The target was a protein-tyrosine-phosphatase from Actinomycetota.

Target sequence: MPISVLFVCMGNHCRSPAAQAVAQHEAAKQGFHHVVFDSAGTTGHHRGDHPHPLAAAEGARRGYRVNHIGRLIHPDDFARFDLIVAMDSYNIDDLRRLGGSIDQRGGFYRTVEPEQLQLLRRWDPYGMPGDEEIADPWGKGPAAYREMFDVIERCIPPMVEHLAWLMSETV

Starting minibinder sequence: SMNLDFLSGAELAEAERLIQAVREERDEREALRLFLEAFNYIWSRIPPEKLRNPDGEPFDPEELAAFRRHFRLRLGLFISDGR

Structure prediction before any mutation:
């Protein structure tokens, strides 16, 4: 059974579709097939929309196919996904509010839920306290999208390596 | 943080020792071996009554395998936060 990873930003229009595309590419490149990726937004503003044209264009220049159609996160996503990777602290706050609603009785299953929510930049080799977020490029020019992809490309390879390591069998 | 309250005091001390050994190991292959040792120690001590789906039924084999993978992933992320 593959592990499942959900990337989340506010709109599912710029950051999280880009992260998904880079992660799919990188996992294939590393030969890590025991993983599946998806993305979602904490708001429905871009539900049904193609990714932002600047995100798609910058992705294409780098060899990524950024084509995920925007969707709103659903409460069932917390049961479906092993890991939920957010872009910033506003996303984390929204996810905690959404994910805390499922009543759990008698099971161990929900006691590990805090580690389910992670910031993507935890895997940034250059990340520092107070610089652990990926800025929303929406409403800005192409340079903001280049910066977004630069950060995502720093984070995703170490993330994929870490997940692959955690899922390795002995010797 | 990870909830290991199902372990006895002695079991918790041993689990913490195993976790710390993973955190301190610099050789990636040995760290994986130590990680799997820590995981297997903790996993084998989860009480059967805690291995239940949201409906309160015991996990079937596929549910159990998925929960085991999930628990392994979460333990690994917890250990890495302390490295």
């Amino acid at each position: 059974m593959p592990i499942s990873v959900l990337f989340v930003c506010m709109g599912n229009h710029c950051r999280s579709p880009a992260a998904q595309a880079v992660a799919q590419h990188e996992a294939a490149k590393q030969g890590f097939h025991h993983v599946v990726f998806d993305s979602a937004g904490t708001t429905g503003h871009h539900r049904g929309d193609h990714p932002h044209p600047l995100a798609a264009a910058e992705g294409a220049r780098r060899g990524y196919r950024v084509n995920h159609i925007g969707r709103l996160i659903h409460p069932d996503d917390f049961a479906r996904f092993d890991l939920i990777v957010a872009m910033d602290s506003y996303n984390i706050d929204d996810l905690r509010r959404l994910g805390g609603s499922i009543d759990q009785r008698g099971g161990f299953y929900r006691t590990v839920e805090p580690e389910q929510l992670q910031l993507l930049r935890r895997w940034d080799p250059y990340g520092m306290p107070g610089d652990e977020e990926i800025a929303d490029p929406w409403g800005k020019g192409p340079a903001a999208y280049r910066e977004m992809f630069d950060v995502i490309e720093r984070c995703i390879p170490p993330m994929v390596e870490h997940l692959a390591w955690l899922m390795s069998e002995t010797v | 943080s990870m909830n290991l309250d199902f372990l006895s005091g002695a079991e918790l001390a041993e689990a913490e020792r195993l976790i710390q050994a993973v955190r301190e190991e610099r050789d990636e292959r040995e760290a994986l071996r130590l990680f799997l040792e820590a995981f297997n120690y903790i996993w084998s001590r989860i009480p059967p009554e805690k291995l239940r789906n949201p409906d309160g039924e015991p996990f079937d084999p596929e549910e159990l395998a998925a929960f085991r993978r999930h628990f392994r992933l979460r333990l690994g992320l917890f250990i890495s936060d302390g490295r």

All structures and changes in binding described here were predicted by computation, and none was observed experimentally.

With the swaps S1M and R72K, the predicted interaction was undisturbed. In the binder's third helix, Arg72 had hydrogen-bonded to the backbone of target Leu166 and Ser168 and rested against Met167. Lysine kept the Ser168 bond and formed a salt bridge with target Glu169, which may have compensated. Binder Ser1 had only grazed target Glu115, and methionine found no lasting partner. The starting design remained the baseline.

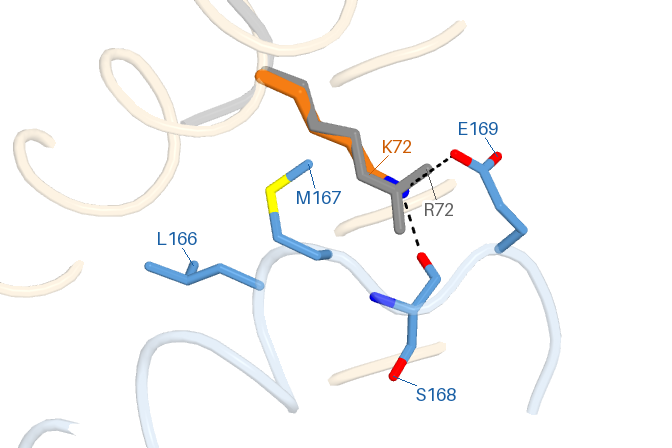
R72K beside target Leu166 to Glu169, with the old side chain in gray, the new one in orange and target residues in blue. The close-ups each come from a single predicted structure, whose polar contacts are dashed; a bond that most other predictions lack is treated as absent in the text.

The modelled grip of the R72L mutant loosened sharply. Leucine's side chain cannot donate the hydrogen bonds that arginine had made to target Leu166 and Ser168, a plausible cause, although the mutant could not be placed reliably on the target.

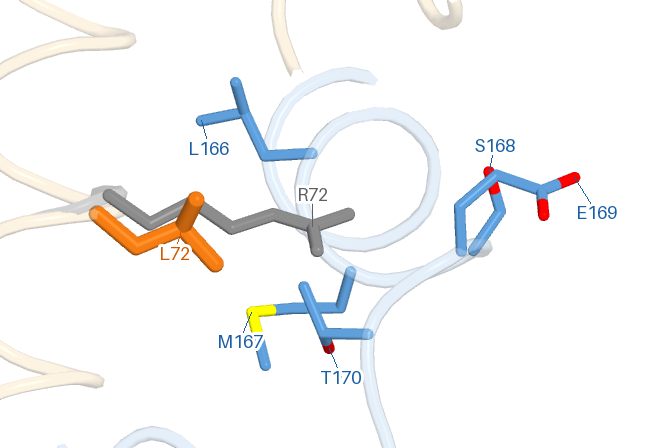
R72L with target residues Leu166 to Thr170.

The mutant combining L32F and L36Y was expected to bind less tightly than the baseline. In the binder's second helix, Leu32 had lain against target Trp165 and Ser168, and Leu36 against target Thr170. The aromatic rings may have been too bulky, but the binding arrangement was uncertain and neither swap could be blamed individually.

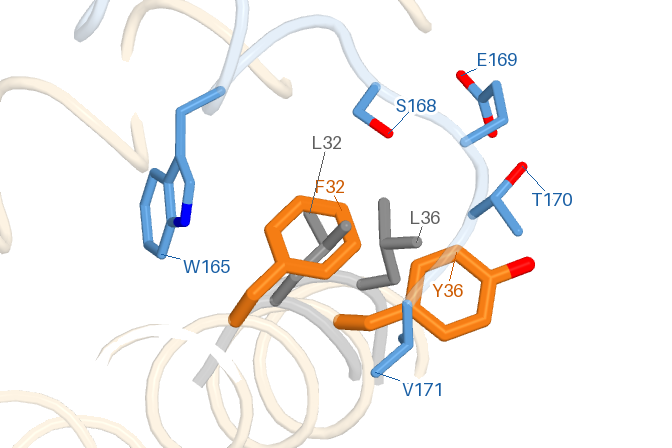
L32F and L36Y with target Trp165, Ser168 and Thr170.

Carrying F67M, the binder formed an interaction predicted to match that of the baseline. Phe67, in its third helix, had touched target Phe108 and Tyr109. Methionine retained only Phe108, which binder Ile46 now also reached. A flexible hydrophobic side chain apparently sufficed here, but the swap was not kept.

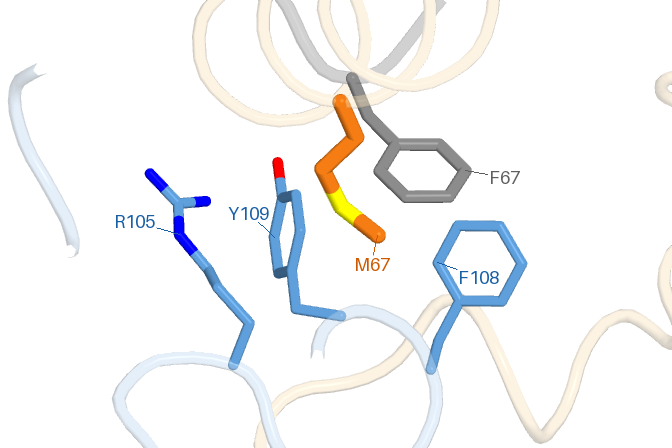
F67M with target Phe108 and Tyr109.

Computed binding dropped with K50M and R72Y. Binder loop residue 50 moved from target Phe108 to Thr111 and Val112. Tyr72 kept a hydrogen bond to the backbone of target Leu166 but lost Ser168 and Met167. The whole binder shifted, parting its Phe35 from target Trp165 and its Phe67 from target Phe108. Each swap removed a positive charge, and either could have been responsible.

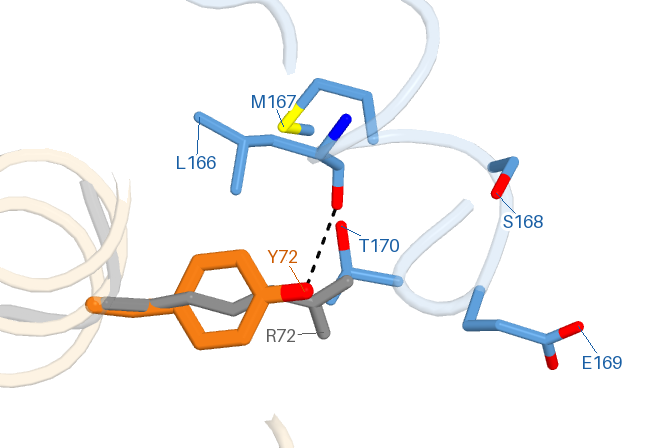
R72Y with target Leu166, Met167 and Ser168.

The next swap, H70R, was predicted to help binding. His70, in the binder's third helix, had scarcely reached target Asp82 and Tyr109. Arginine lay against Asp82, formed a salt bridge with it and hydrogen-bonded to the backbone of target Ala79 and Arg80. Its length and charge probably suited this cluster of carboxylate and carbonyl oxygens. Binder Ser80 meanwhile switched its hydrogen bond from target His162 to Arg122. This mutant became the baseline.

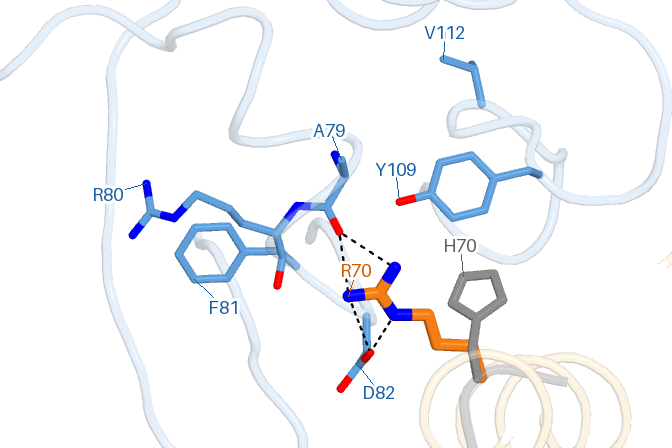
H70R with target Ala79, Arg80 and Asp82.

Owing to R72D and L77F together, the modelled interaction was severely undermined. Aspartate put a negative charge where binder Arg72 had bonded to the target backbone, close to target Glu169. Phenylalanine added bulk where Leu77, further along the same helix, had fitted against target Gln118 and Leu166. Repulsion and crowding were both plausible, but no dependable structure emerged to distinguish them.

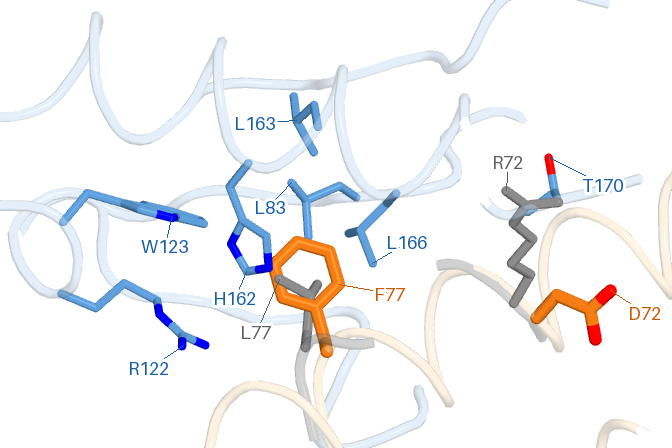
L77F and R72D with target Leu83, Trp123, Leu166 and Thr170.

The predicted grip of the mutant bearing L32K and F78W tightened. Binder Leu32 had contacted only target Trp165 in the baseline, whereas lysine lay along Trp165, Ser168 and Val171 and hydrogen-bonded to the backbone of the first two. Its hydrocarbon stem could thus stand in for leucine while its amine added polar bonds. In the third helix, Trp78 settled against target Glu115, which phenylalanine had merely brushed. Both swaps were carried forward, their separate contributions unresolved.

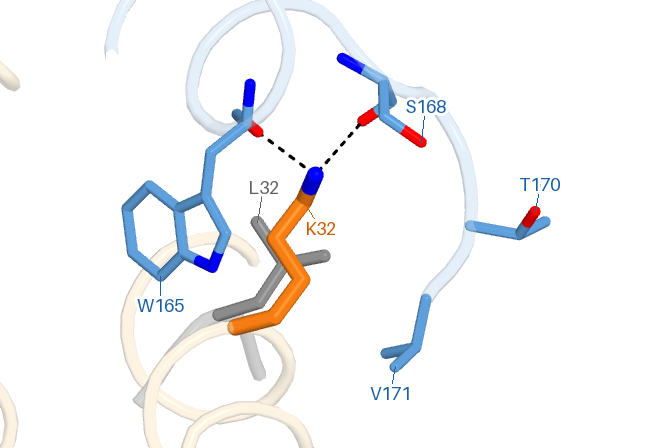
L32K with target Trp165, Ser168 and Val171.

The L77E mutant was expected to bind less tightly than this new baseline. Glutamate gave up leucine's contacts with target Gln118 and Leu166 for a salt bridge with Arg122, a hydrogen bond to His162 and contact with the similarly charged Glu115. Binder Phe6, Ile46 and Lys50 also left target Phe108. The new polar bonds apparently did not repay the lost hydrophobic packing.

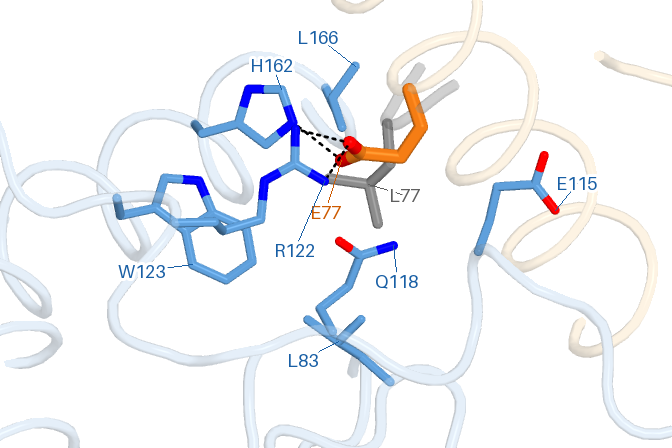
L77E with target Glu115, Arg122, His162 and Leu166.

Carrying R72K and the reversion W78F, the binder roughly matched the baseline in computed affinity. Lys72 kept the salt bridge that arginine by now made with target Glu169, though not its backbone hydrogen bonds, and binder Phe78 largely withdrew from target Glu115. This suggested that positive charge mattered most at position 72 and that the tryptophan was dispensable. Neither swap was adopted.

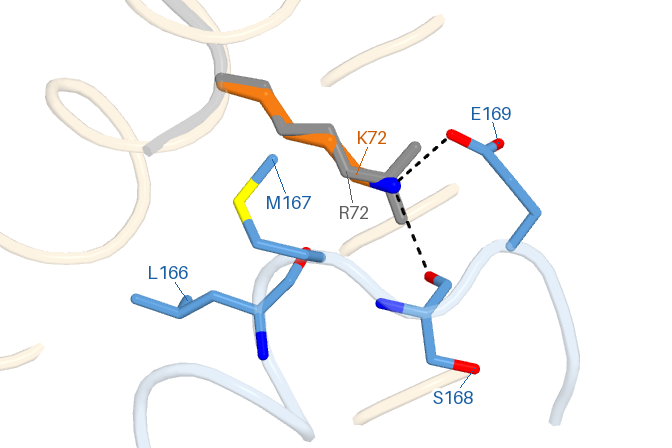
R72K with target Leu166, Ser168 and Glu169.

Given S80D, predicted binding stayed level. Near the end of the binder's third helix, Ser80 had hydrogen-bonded to target His162. Aspartate still touched that histidine and formed a salt bridge with target Arg122, a gain perhaps offset by the cost of stripping water from the charges. Serine was retained.

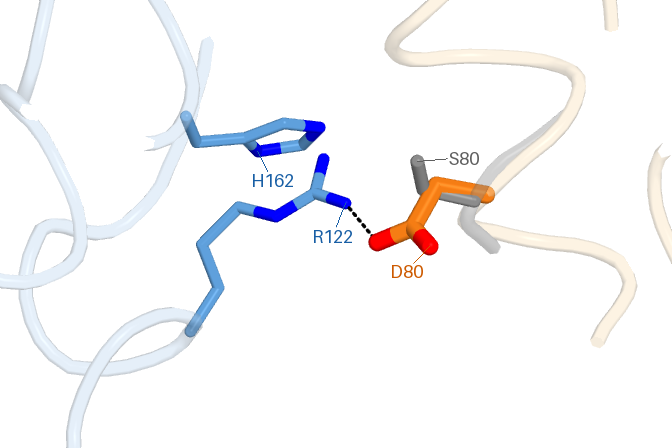
S80D with target Arg122 and His162.

The pair P54A and W78F came next and left modelled binding essentially unchanged. Binder loop residue Pro54 had rested on target Gln104 and Tyr109, while alanine only skimmed Gly106. Binder Phe78 again made little contact with target Glu115. The lost contacts seemed to matter little, and the baseline stood.

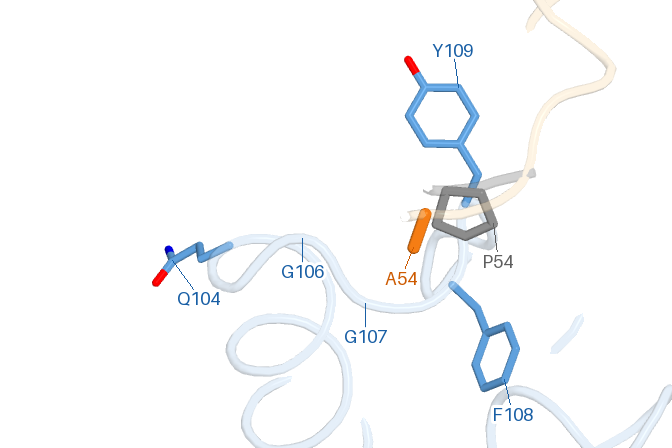
P54A with target Gln104, Gly106 and Tyr109.

Due to P54A and R74A, the predicted interaction was reinforced. Ala54 now lay against target Arg105, and their backbones shared a hydrogen bond. In the third helix, Ala74 kept arginine's contacts with target Val112 and Glu115 but lost Gln116 and a hydrogen bond to the Asp82 backbone. A smaller side chain may have let the helix seat better, since binder Phe67 gained target Val112 and binder Leu73 gained target Ile3. The previous mutant hinted that P54A was insufficient, but neither swap was tested alone. Both entered the baseline.

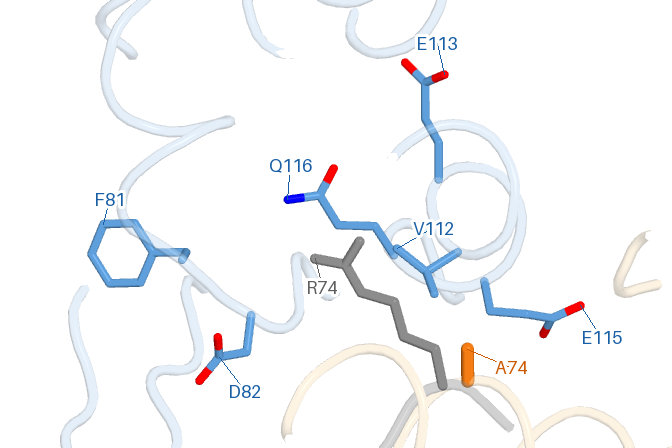
R74A with target Asp82, Val112, Glu115 and Gln116.

The computed grip of the E28T mutant neither tightened nor loosened. Glu28, in the binder's second helix, had leaned on target Trp165, and threonine instead reached it through a backbone hydrogen bond. Side-chain identity seemed of little importance here, and glutamate stayed.

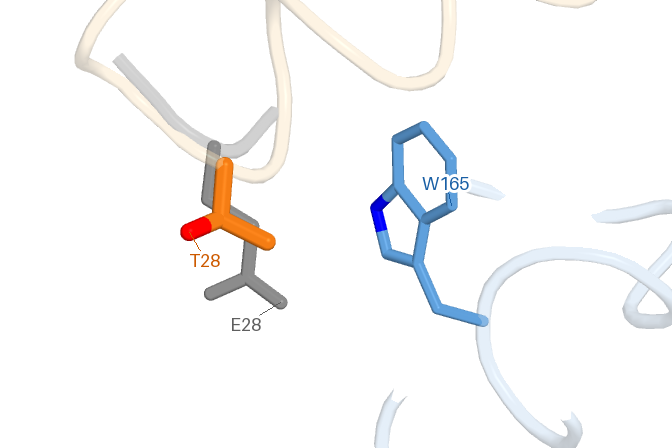
E28T with target Trp165.

The mutant with R70K and D81E was predicted to bind less tightly than the baseline. Lys70 still touched target Asp82 but lost the salt bridge, and its hydrogen bond moved from the backbone of target Ala79 to that of target Phe78. Binder Glu81, like the aspartate it replaced, paired with target Arg122 near the repelling Glu115. Position 70 was therefore the likelier cause, although it was not isolated and contacts with target Phe108 were also lost.

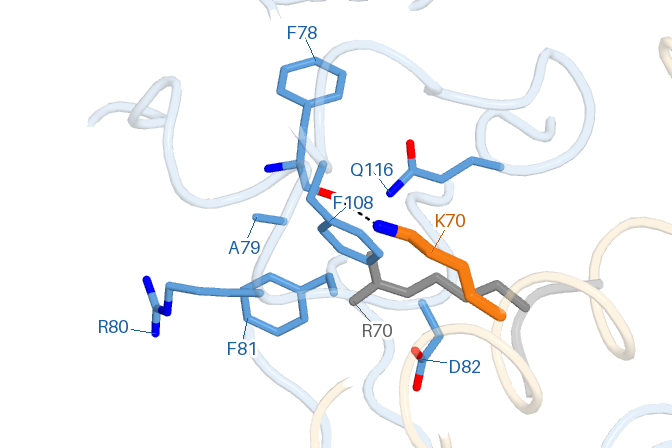
R70K with target Phe78, Ala79 and Asp82.

Carrying K32L and I46F, the binder formed a weaker modelled interaction than the baseline did. Leu32 still met target Trp165 and Ser168 but lacked lysine's hydrogen bonds to their backbone. Binder loop residue 46 left target Phe108 and only grazed Thr111, and binder Phe6 and Lys50 lost Phe108 as well. The result agreed with a useful role for Lys32, though either swap could have contributed.

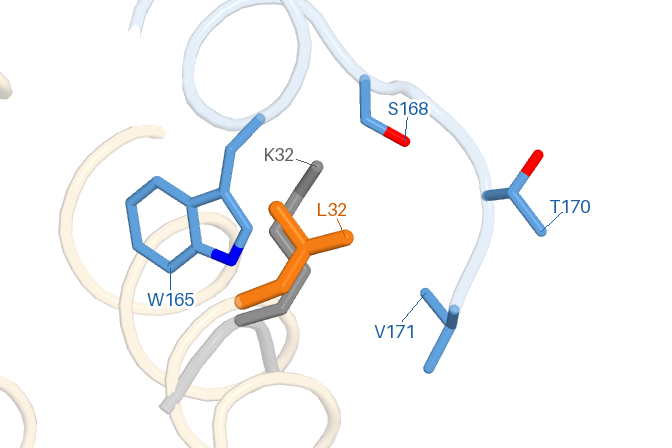
K32L with target Trp165, Ser168 and Val171.

With S1R, predicted binding stayed level. The binder's first residue hydrogen-bonded to target Glu115 through its own backbone in both cases, which probably explained why the side chain made little difference. Binder Ala54 lost its packing against target Arg105, and the swap was not kept.

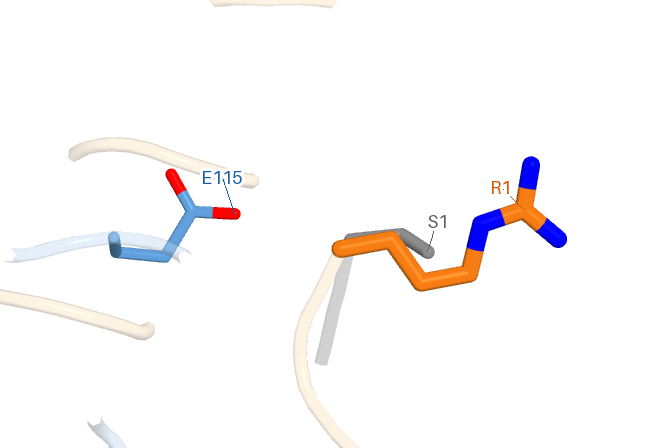
S1R with target Glu115.

The best design overall thus carried L32K, P54A, H70R, R74A and F78W. It was predicted to bind far better than the starting design, with a confidently modelled interface.

Final sequence: SMNLDFLSGAELAEAERLIQAVREERDEREAKRLFLEAFNYIWSRIPPEKLRNADGEPFDPEELAAFRRRFRLALGLWISDGR

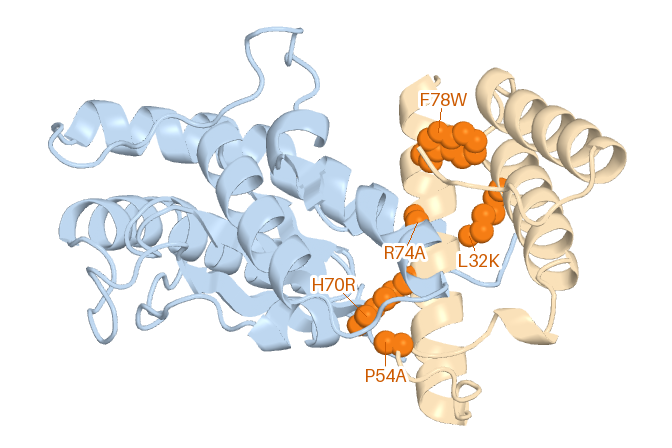
The final complex, with the target in pale blue, the binder in pale orange and side chains that differ from the start as orange spheres.

Taken together, the predictions favored long, positively charged binder side chains directed at the target's backbone oxygens and acidic residues. Arginine suited position 70, beside target Ala79 and Asp82. Arginine or lysine served at position 72, near target Ser168 and Glu169, and lysine appeared preferable at position 32, along target Trp165. Hydrophobic packing accompanied these polar anchors: binder Phe35 and Leu77 met the target helix bearing Trp165 and Leu166, while binder Phe6, Ile46 and phenylalanine or methionine at position 67 gathered around target Phe108. Alanines at binder positions 54 and 74 were favored as a pair, and positions 1, 28, 78 and 80 tolerated the alternatives tried. The predictions argued against removing the positive charge at position 72 or placing an acid at position 77 and, less certainly because the swaps came in pairs, against lysine at position 70 and aromatic rings at positions 32, 36, 46 and 77.